# Fitting a nanobody to a helical protein surface

The target is an arthropod Golgi-associated PDZ and coiled-coil motif-containing protein, represented by what may be a single domain. Its site is a helical surface where hydrophobic side chains lie among acidic and basic ones.

Target sequence: MATSAVAMKWLELLEKEFDRAYLDLDILLGEVDEEQCDITYEARRRMSALSSAFAQLCHKAQTVFETNEKLEVSARFSLCRQR

Starting nanobody: EVQLVESGGGLVQPGRSLTLSCAASGFTGGIPIFGWYRQAPGKQRELVAAILNRYTREADSVKGRFTISRDNAKNSIYLQMNSLRPEDTALYYCALRIAIIDGGDYVYAQYWGQGTQVTVSS

Co-folded model of the target and the binder:
Amino acid sequence: MATSAVAMKWLELLEKEFDRAYLDLDILLGEVDEEQCDITYEARRRMSALSSAFAQLCHKAQTVFETNEKLEVSARFSLCRQR
Amino acid sequence: EVQLVESGGGLVQPGRSLTLSCAASGFTGGIPIFGWYRQAPGKQRELVAAILNRYTREADSVKGRFTISRDNAKNSIYLQMNSLRPEDTALYYCALRIAIIDGGDYVYAQYWGQGTQVTVSS
Repeated sequence: MATSAVAMKWLELLEKEFDRAYLDLDILLGEVDEEQCDITYEARRRMSALSSAFAQLCHKAQTVFETNEKLEVSARFSLCRQR
Repeated sequence: EVQLVESGGGLVQPGRSLTLSCAASGFTGGIPIFGWYRQAPGKQRELVAAILNRYTREADSVKGRFTISRDNAKNSIYLQMNSLRPEDTALYYCALRIAIIDGGDYVYAQYWGQGTQVTVSS
């Protein structure tokens, strides 16, 4: 079984769960009275910062998974050539 | 600049279906949140449906009848409206919430289309 394929499916699930929470929070902020618009604007700016950080983590995780697959293939090839 | 152009509105009989379209252009960066809103005469504008990436949310009043979707290749957002009722009569707006770069800083902004009229009447 390819461990990186399982890890990639978990990453997809986590991204969907993040998008759900993010959209639900954005909708909730839209229900706040308009006279509180400064607070809701700032909240959305901070939510955008969280979304950016999450996206960077997801990208780094994907890169690690892809690098691990390449190392596994290289190790198998090197082992075969030694014989 | 950001442009949102709605189409697909019209006069229909109760129980029929319509598909609204929103052509979106001119935004950069970020992950956009698109939504459909509606405003009936004498009422406040209300959220009908919203989409972020592949996750969608429809308002309770239209759940099971309306579905929002996005075609990333065409940069178009759709609202499929089934089993239409007279109370669905309203001006329907496409909206975008997104962070944009203005003067080197991120500014969180919301954009609106001009709206497309949907009238459900016998």

All structures and binding effects described here are predicted by computation, not measured. Residues are numbered sequentially along each chain, not by an antibody scheme.

The nanobody has three binding loops, CDR1 to CDR3. At the start, CDR1 meets target Y22, L23 and D26, CDR2 covers the stretch from target D19 to I27, and CDR3 reaches target D26, Y41 and R44. Each trial mutates the best design so far, called the current lead.

## The CDR2 patch and the base of CDR3

Trial 1 makes L52F, N53R and Y108Q. In CDR2, L52 lies against target D19, Y22 and L23, and N53 hydrogen-bonds to D19. In CDR3, Y108 rests on target Y41 and R44 and hydrogen-bonds to D26. The variant ranks about level, so the starting design stays. F52 keeps the same neighbours, R53 forms a salt bridge with D19, and Q108 trades the D26 bond for bonds to target S48 and the R44 backbone. These exchanges may balance out.

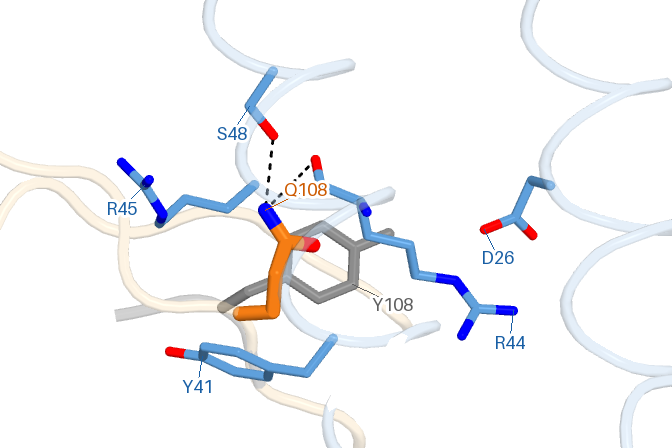
Y108Q is shown near target D26, Y41, R44 and S48, with the old side chain gray, the new one orange and target residues blue. Only one of the repeated predictions is pictured each time, with dashes for its possible hydrogen bonds; the text goes by what most predictions agree on, which may be fewer bonds.

Trial 2 combines A50I, Y55L and Y108W. In CDR2, A50 touches target L23 and Y55 covers D19, R20 and L23, while binder Y108 bonds to D26 and Y41. The variant comes out behind in the prediction. I50 reaches target I27 and L55 keeps its neighbours, but W108 loses those hydrogen bonds and binder I33 loses contact with L23. The added packing apparently fails to compensate.

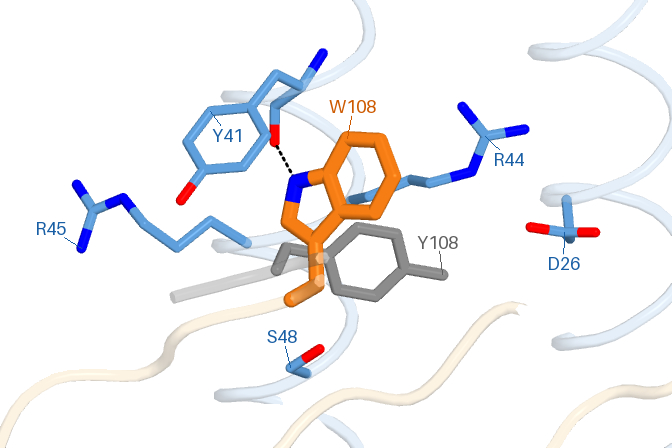
Y108W is shown with target D26, Y41 and R44.

Trial 3 alters CDR3 with R97K, I100Y and V107G. R97 pairs with target D26 near the like-charged R44, I100 has no steady partner, and V107 grazes target Y41. Predicted affinity is essentially unchanged, and nothing is kept. K97 preserves the salt bridge with less packing, while binder A99 and Y106 gain contact with target S48 and S52, respectively, suggesting an even trade.

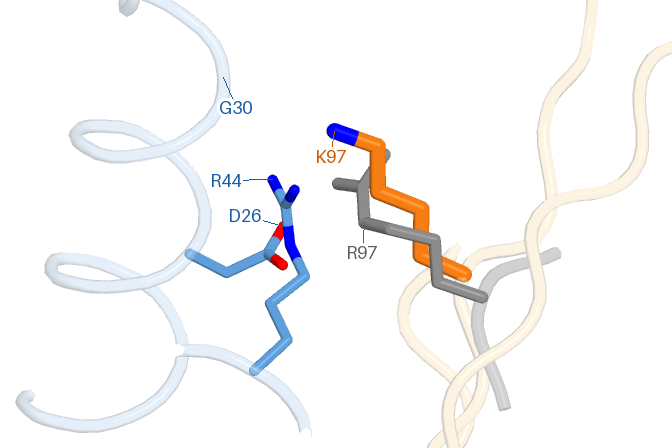
R97K is shown with target D26, G30 and R44.

Trial 4 introduces I51L, L52Y and Y108N. I51 only brushes target L23, L52 covers D19, Y22 and L23, and Y108 spans D26, Y41 and R44. The ranking hardly moves, and the current lead stays. Y52 retains leucine's contacts, while N108 touches R44 and bonds to target S48. As in trial 1, an amide's new bonding may offset the missing ring.

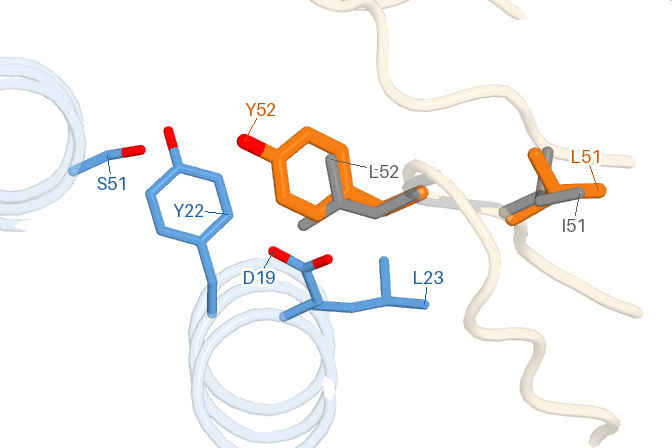
L52Y and I51L are shown with target D19, Y22 and L23.

Trial 5 makes N53P, Y55R and Y106F. N53 bonds to target D19, Y55 lies across D19, R20 and L23, and Y106 in CDR3 skims target R45. The variant is far less likely to bind, by the model, and has no reliable placement. Proline cannot donate asparagine's hydrogen bond, and arginine may be repelled by target R20, though neither explanation is isolated.

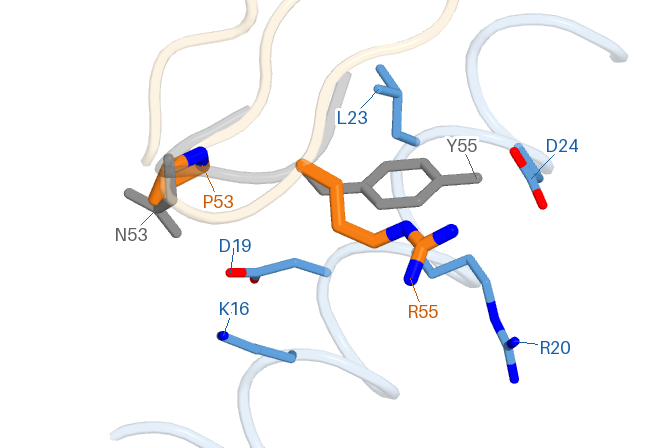
Y55R and N53P are laid onto the earlier design's pose beside target D19, R20 and L23.

Trial 6 joins I33S to Y55R and Y108N. I33 in CDR1 sits against target Y22, L23 and D26, while the two tyrosines cover the regions around target R20 and Y41. This design ranks far lower, and its contacts are uncertain. Since Y108N is tolerated in trial 4, lost hydrophobic cover over L23 is the likelier cause.

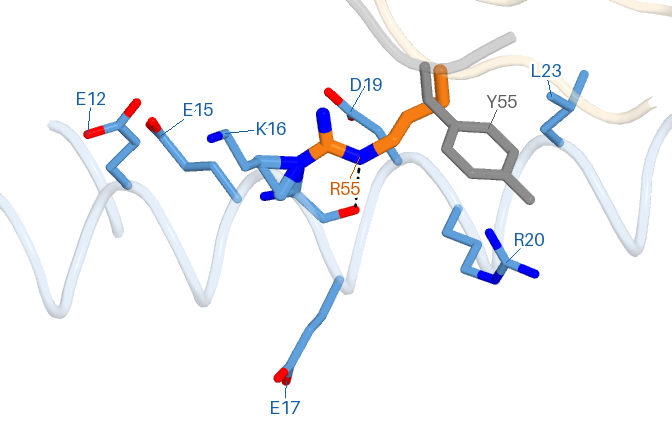
Y55R is shown with target K16, D19, R20 and L23.

Trial 7 tests A50D, N53K and Y108W, replacing residues that touch target L23, D19 and Y41, respectively. The mutations are predicted to destabilize the complex greatly. No dependable arrangement emerges, but burying aspartate's charge against hydrophobic L23 would plausibly be costly.

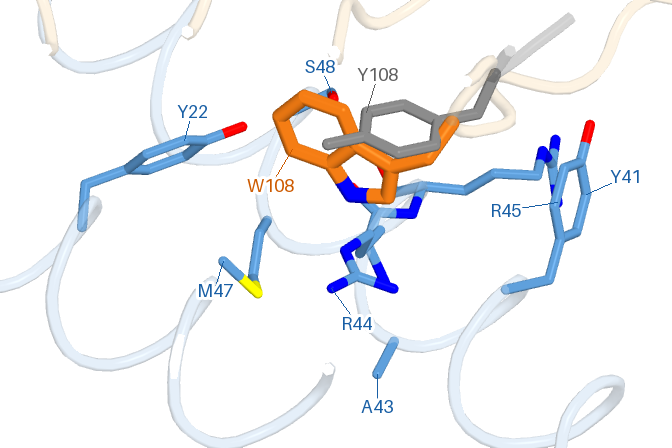
Y108W is laid onto the earlier design's pose near target Y41, R44 and S48.

Trial 8 makes N53G, Y55W and R97Y. The original residues supply a hydrogen bond to target D19, packing around R20 and L23, and a salt bridge to D26. Predicted affinity is much lower. The binder's position is unresolved, although losing the polar links to both aspartates could contribute.

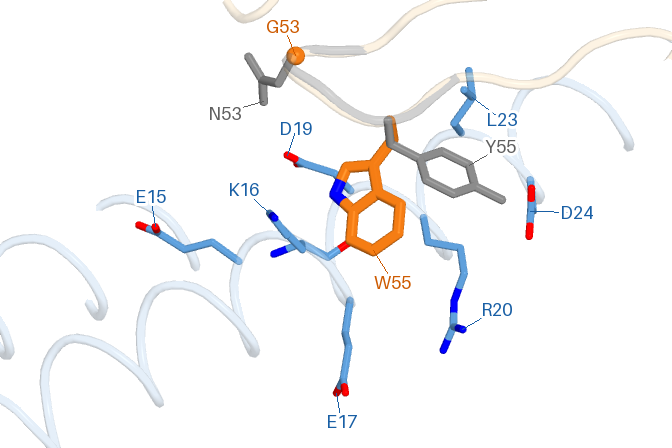
Y55W and N53G are laid onto the earlier design's pose near target D19, R20 and L23.

## CDR1 and its neighbouring loops

Trial 9, still built on the starting design, introduces G30I, A99Y and V107G. Neither G30 in CDR1 nor A99 in CDR3 has a steady contact, and V107 lightly touches target Y41. The variant comes out ahead in the prediction and becomes the current lead.

Y99 now nestles against target Y22, D26, R44, M47 and S48, hydrogen-bonding to D26 and R44. Tyrosine suits such a mixed surface because its ring packs while its hydroxyl can both donate and accept hydrogen bonds. The G107 backbone bonds to S48, binder I31 reaches target S51, and binder I101 and Y106 reach target S52. I30 has no steady partner here. Y99 is a plausible contributor, but the mutations are not tested separately.

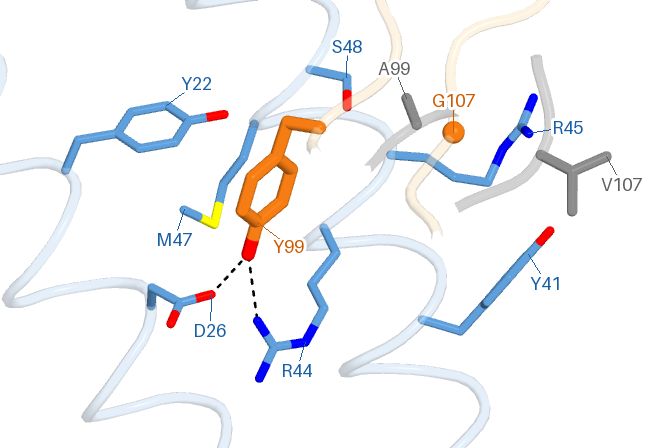
A99Y and V107G are shown with target Y22, D26, R44, M47 and S48.

Trial 10 applies I31Y, T56V and D105W. I31 touches target Y22 and S51, T56 in CDR2 grazes L23, and D105 in CDR3 forms a salt bridge with R45. The design ranks lower. Y31 adds contact with target F18, but V56 has no steady partner and W105 merely brushes R45. Losing the charge pair may matter, as may accommodating the larger rings.

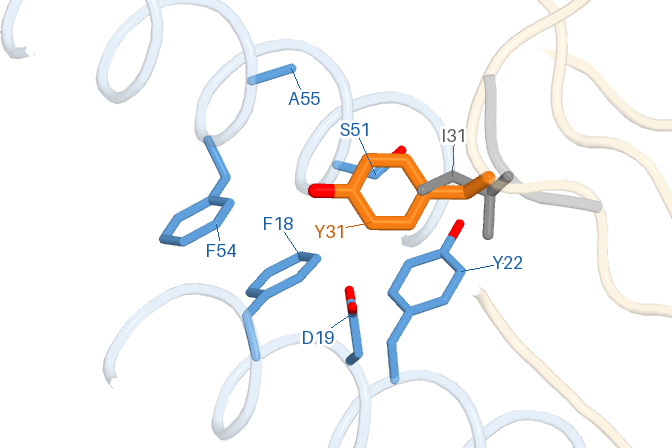
I31Y is shown with target F18, Y22 and S51.

Trial 11 makes P32Q, R54D and R97K. P32 in CDR1 has no steady contact, R54 in CDR2 lies near positively charged target K16, and R97 pairs with D26. Predicted affinity is higher, and all three mutations pass into the current lead. Neither Q32 nor D54 holds the target steadily, and K97 keeps the salt bridge. Binder A50 regains an L23 contact lost in trial 9, Y108 bonds to R44, and I33 leaves Y22. Relief of repulsion from K16 is a reasonable, unproven explanation.

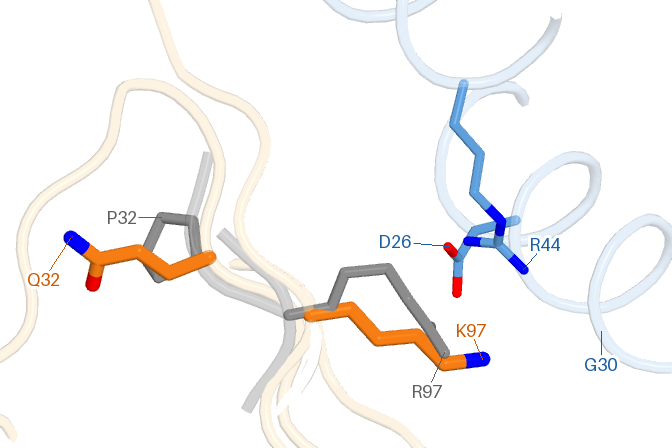
R97K and P32Q are shown with target D26, G30 and R44.

## Contacts around target L23, R44 and S51

Trial 12 combines I33V, Y106V and Y108E. I33 touches target L23 and D26, Y106 lies along S48, A49 and S52, and Y108 rests on Y41 and R44. The variant falls far behind in the prediction, with no trustworthy placement. All three side chains shrink, so reduced packing is a likely reason.

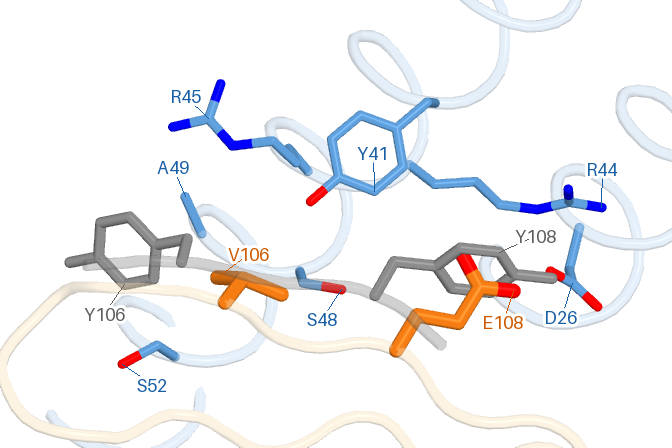
Y106V and Y108E are shown with target Y41, R44, S48, A49 and S52.

Trial 13 makes I51L, L52I and Y55F. I51 skims target L23, L52 covers D19, Y22 and L23, and Y55 meets R20 and L23. By the model, this design is much less likely to bind. No reliable contacts are available to explain so large an effect from conservative mutations. Because I51L is tolerated in trial 4, altered branching at 52 or the missing hydroxyl at 55 is more suspect.

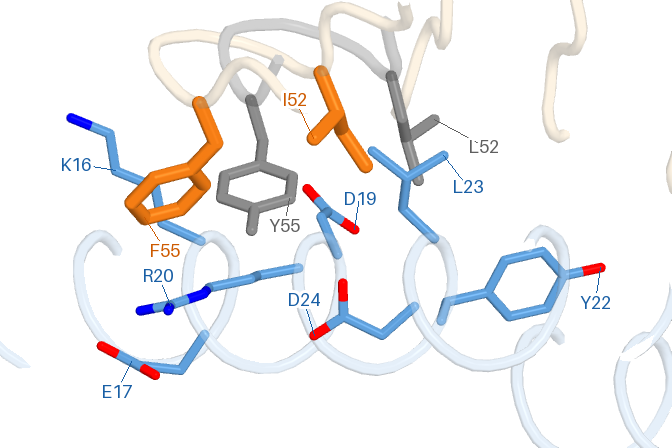
Y55F and L52I are shown with target D19, R20, Y22 and L23.

Trial 14 introduces I30H, I33N and Y99S. In the current lead, I30 touches target S51, I33 meets L23 and D26, and Y99 sits between Y22 and R44. The variant ranks far lower. It docks differently, with H30 unengaged, N33 grazing target D19 and S99 bonding to target E15. Small polar residues at 33 and 99 probably cannot sustain the earlier packing.

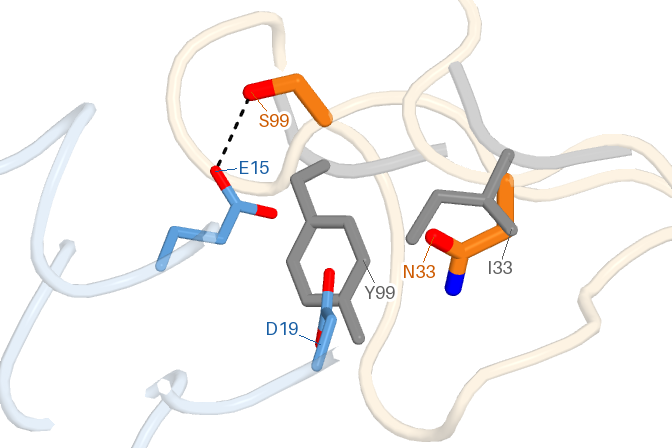
Y99S and I33N are shown near target E15 and D19, with the old binder laid onto the new pose.

Trial 15 tests Y55N, Y99N and Y106Q. These tyrosines cover target R20 and L23, the surface between Y22 and R44, and the patch from S48 to S52, respectively. The mutations are predicted to destabilize the complex severely. N55 loses L23, N99 retains only S48, and Q106 keeps A49 and a backbone bond to R45. The amides appear unable to replace the rings' broad surfaces.

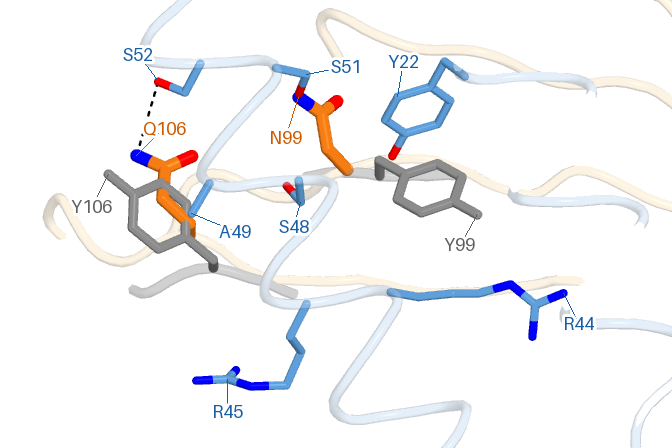
Y99N and Y106Q are shown with target Y22, R44, S48, A49 and S52.

Trial 16 makes I51Y, R57S and Y108W. I51 brushes target L23, R57 in CDR2 pairs with D24 and lies against I27, and Y108 touches Y41 and bonds to R44. Predicted affinity is far lower, and the docking is uncertain. Serine cannot preserve the salt bridge and tryptophan lacks tyrosine's hydroxyl, so either may contribute, as may added bulk at 51.

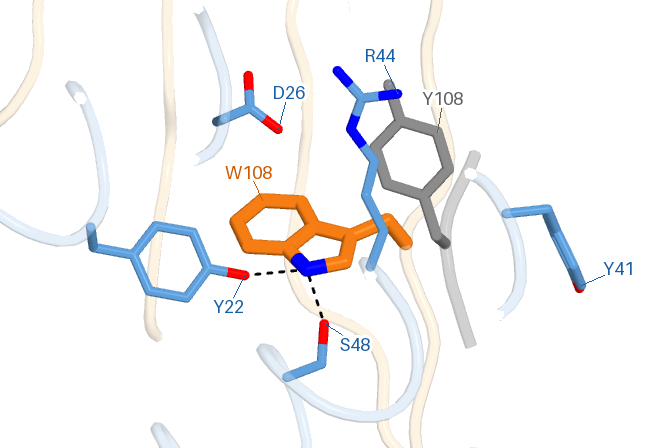
Y108W is shown with target D26, Y41 and R44.

Trial 17 combines I30H, A50V and K97E. I30 touches target S51, A50 touches L23, and K97 pairs with D26 near R44. The variant comes out about even in the prediction and is not kept. H30 hydrogen-bonds to S51, V50 adds target I27, and binder D105 loses its bridge to R45. E97 pairs with R44 but lies near D26, so reversing the charge seems to swap both the attraction and the repulsion.

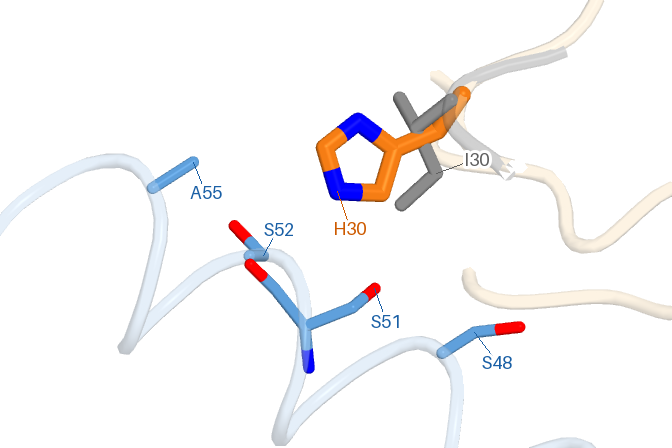
I30H is shown with target S48, S51, S52 and A55.

## The whole interface

The best design comes from trial 11 and carries G30I, P32Q, R54D, R97K, A99Y and V107G. It ranks far higher than the start, although its interface is predicted with only moderate confidence.

Final nanobody: EVQLVESGGGLVQPGRSLTLSCAASGFTGIIQIFGWYRQAPGKQRELVAAILNDYTREADSVKGRFTISRDNAKNSIYLQMNSLRPEDTALYYCALKIYIIDGGDYGYAQYWGQGTQVTVSS

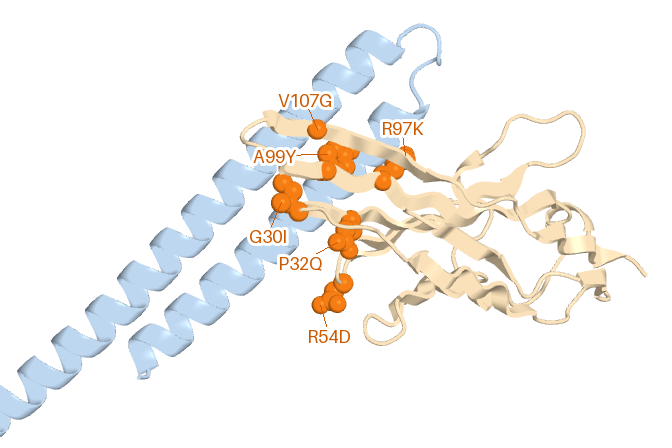
The final complex is shown with the target pale blue, the binder pale orange and side chains that differ from the start as orange spheres.

Because mutations always come in groups, preferences at single positions remain inferences. The predictions favor hydrophobic cover over target Y22, L23 and I27, supplied by binder I31, I33, A50, L52, Y55 and framework L47. Beside that patch, binder N53 and R57 provide polar partners for target D19 and D24.

In CDR3, the predictions favor tyrosine at 99 to bridge target D26 and R44, and tyrosine at 106, next to glycine at 107, to cover target S48, A49 and S52. Position 108 suits tyrosine, although amides are tolerated in the starting design. Position 97 accepts either charge, 52 accepts aromatic rings, and 50 accepts valine.

The predictions argue against replacing binder I33 or Y55, shrinking Y99 or Y106, or placing aspartate at 50 or tryptophan at 108, since every variant doing so ranks lower. They also suggest keeping positive charge at binder position 54 away from target K16.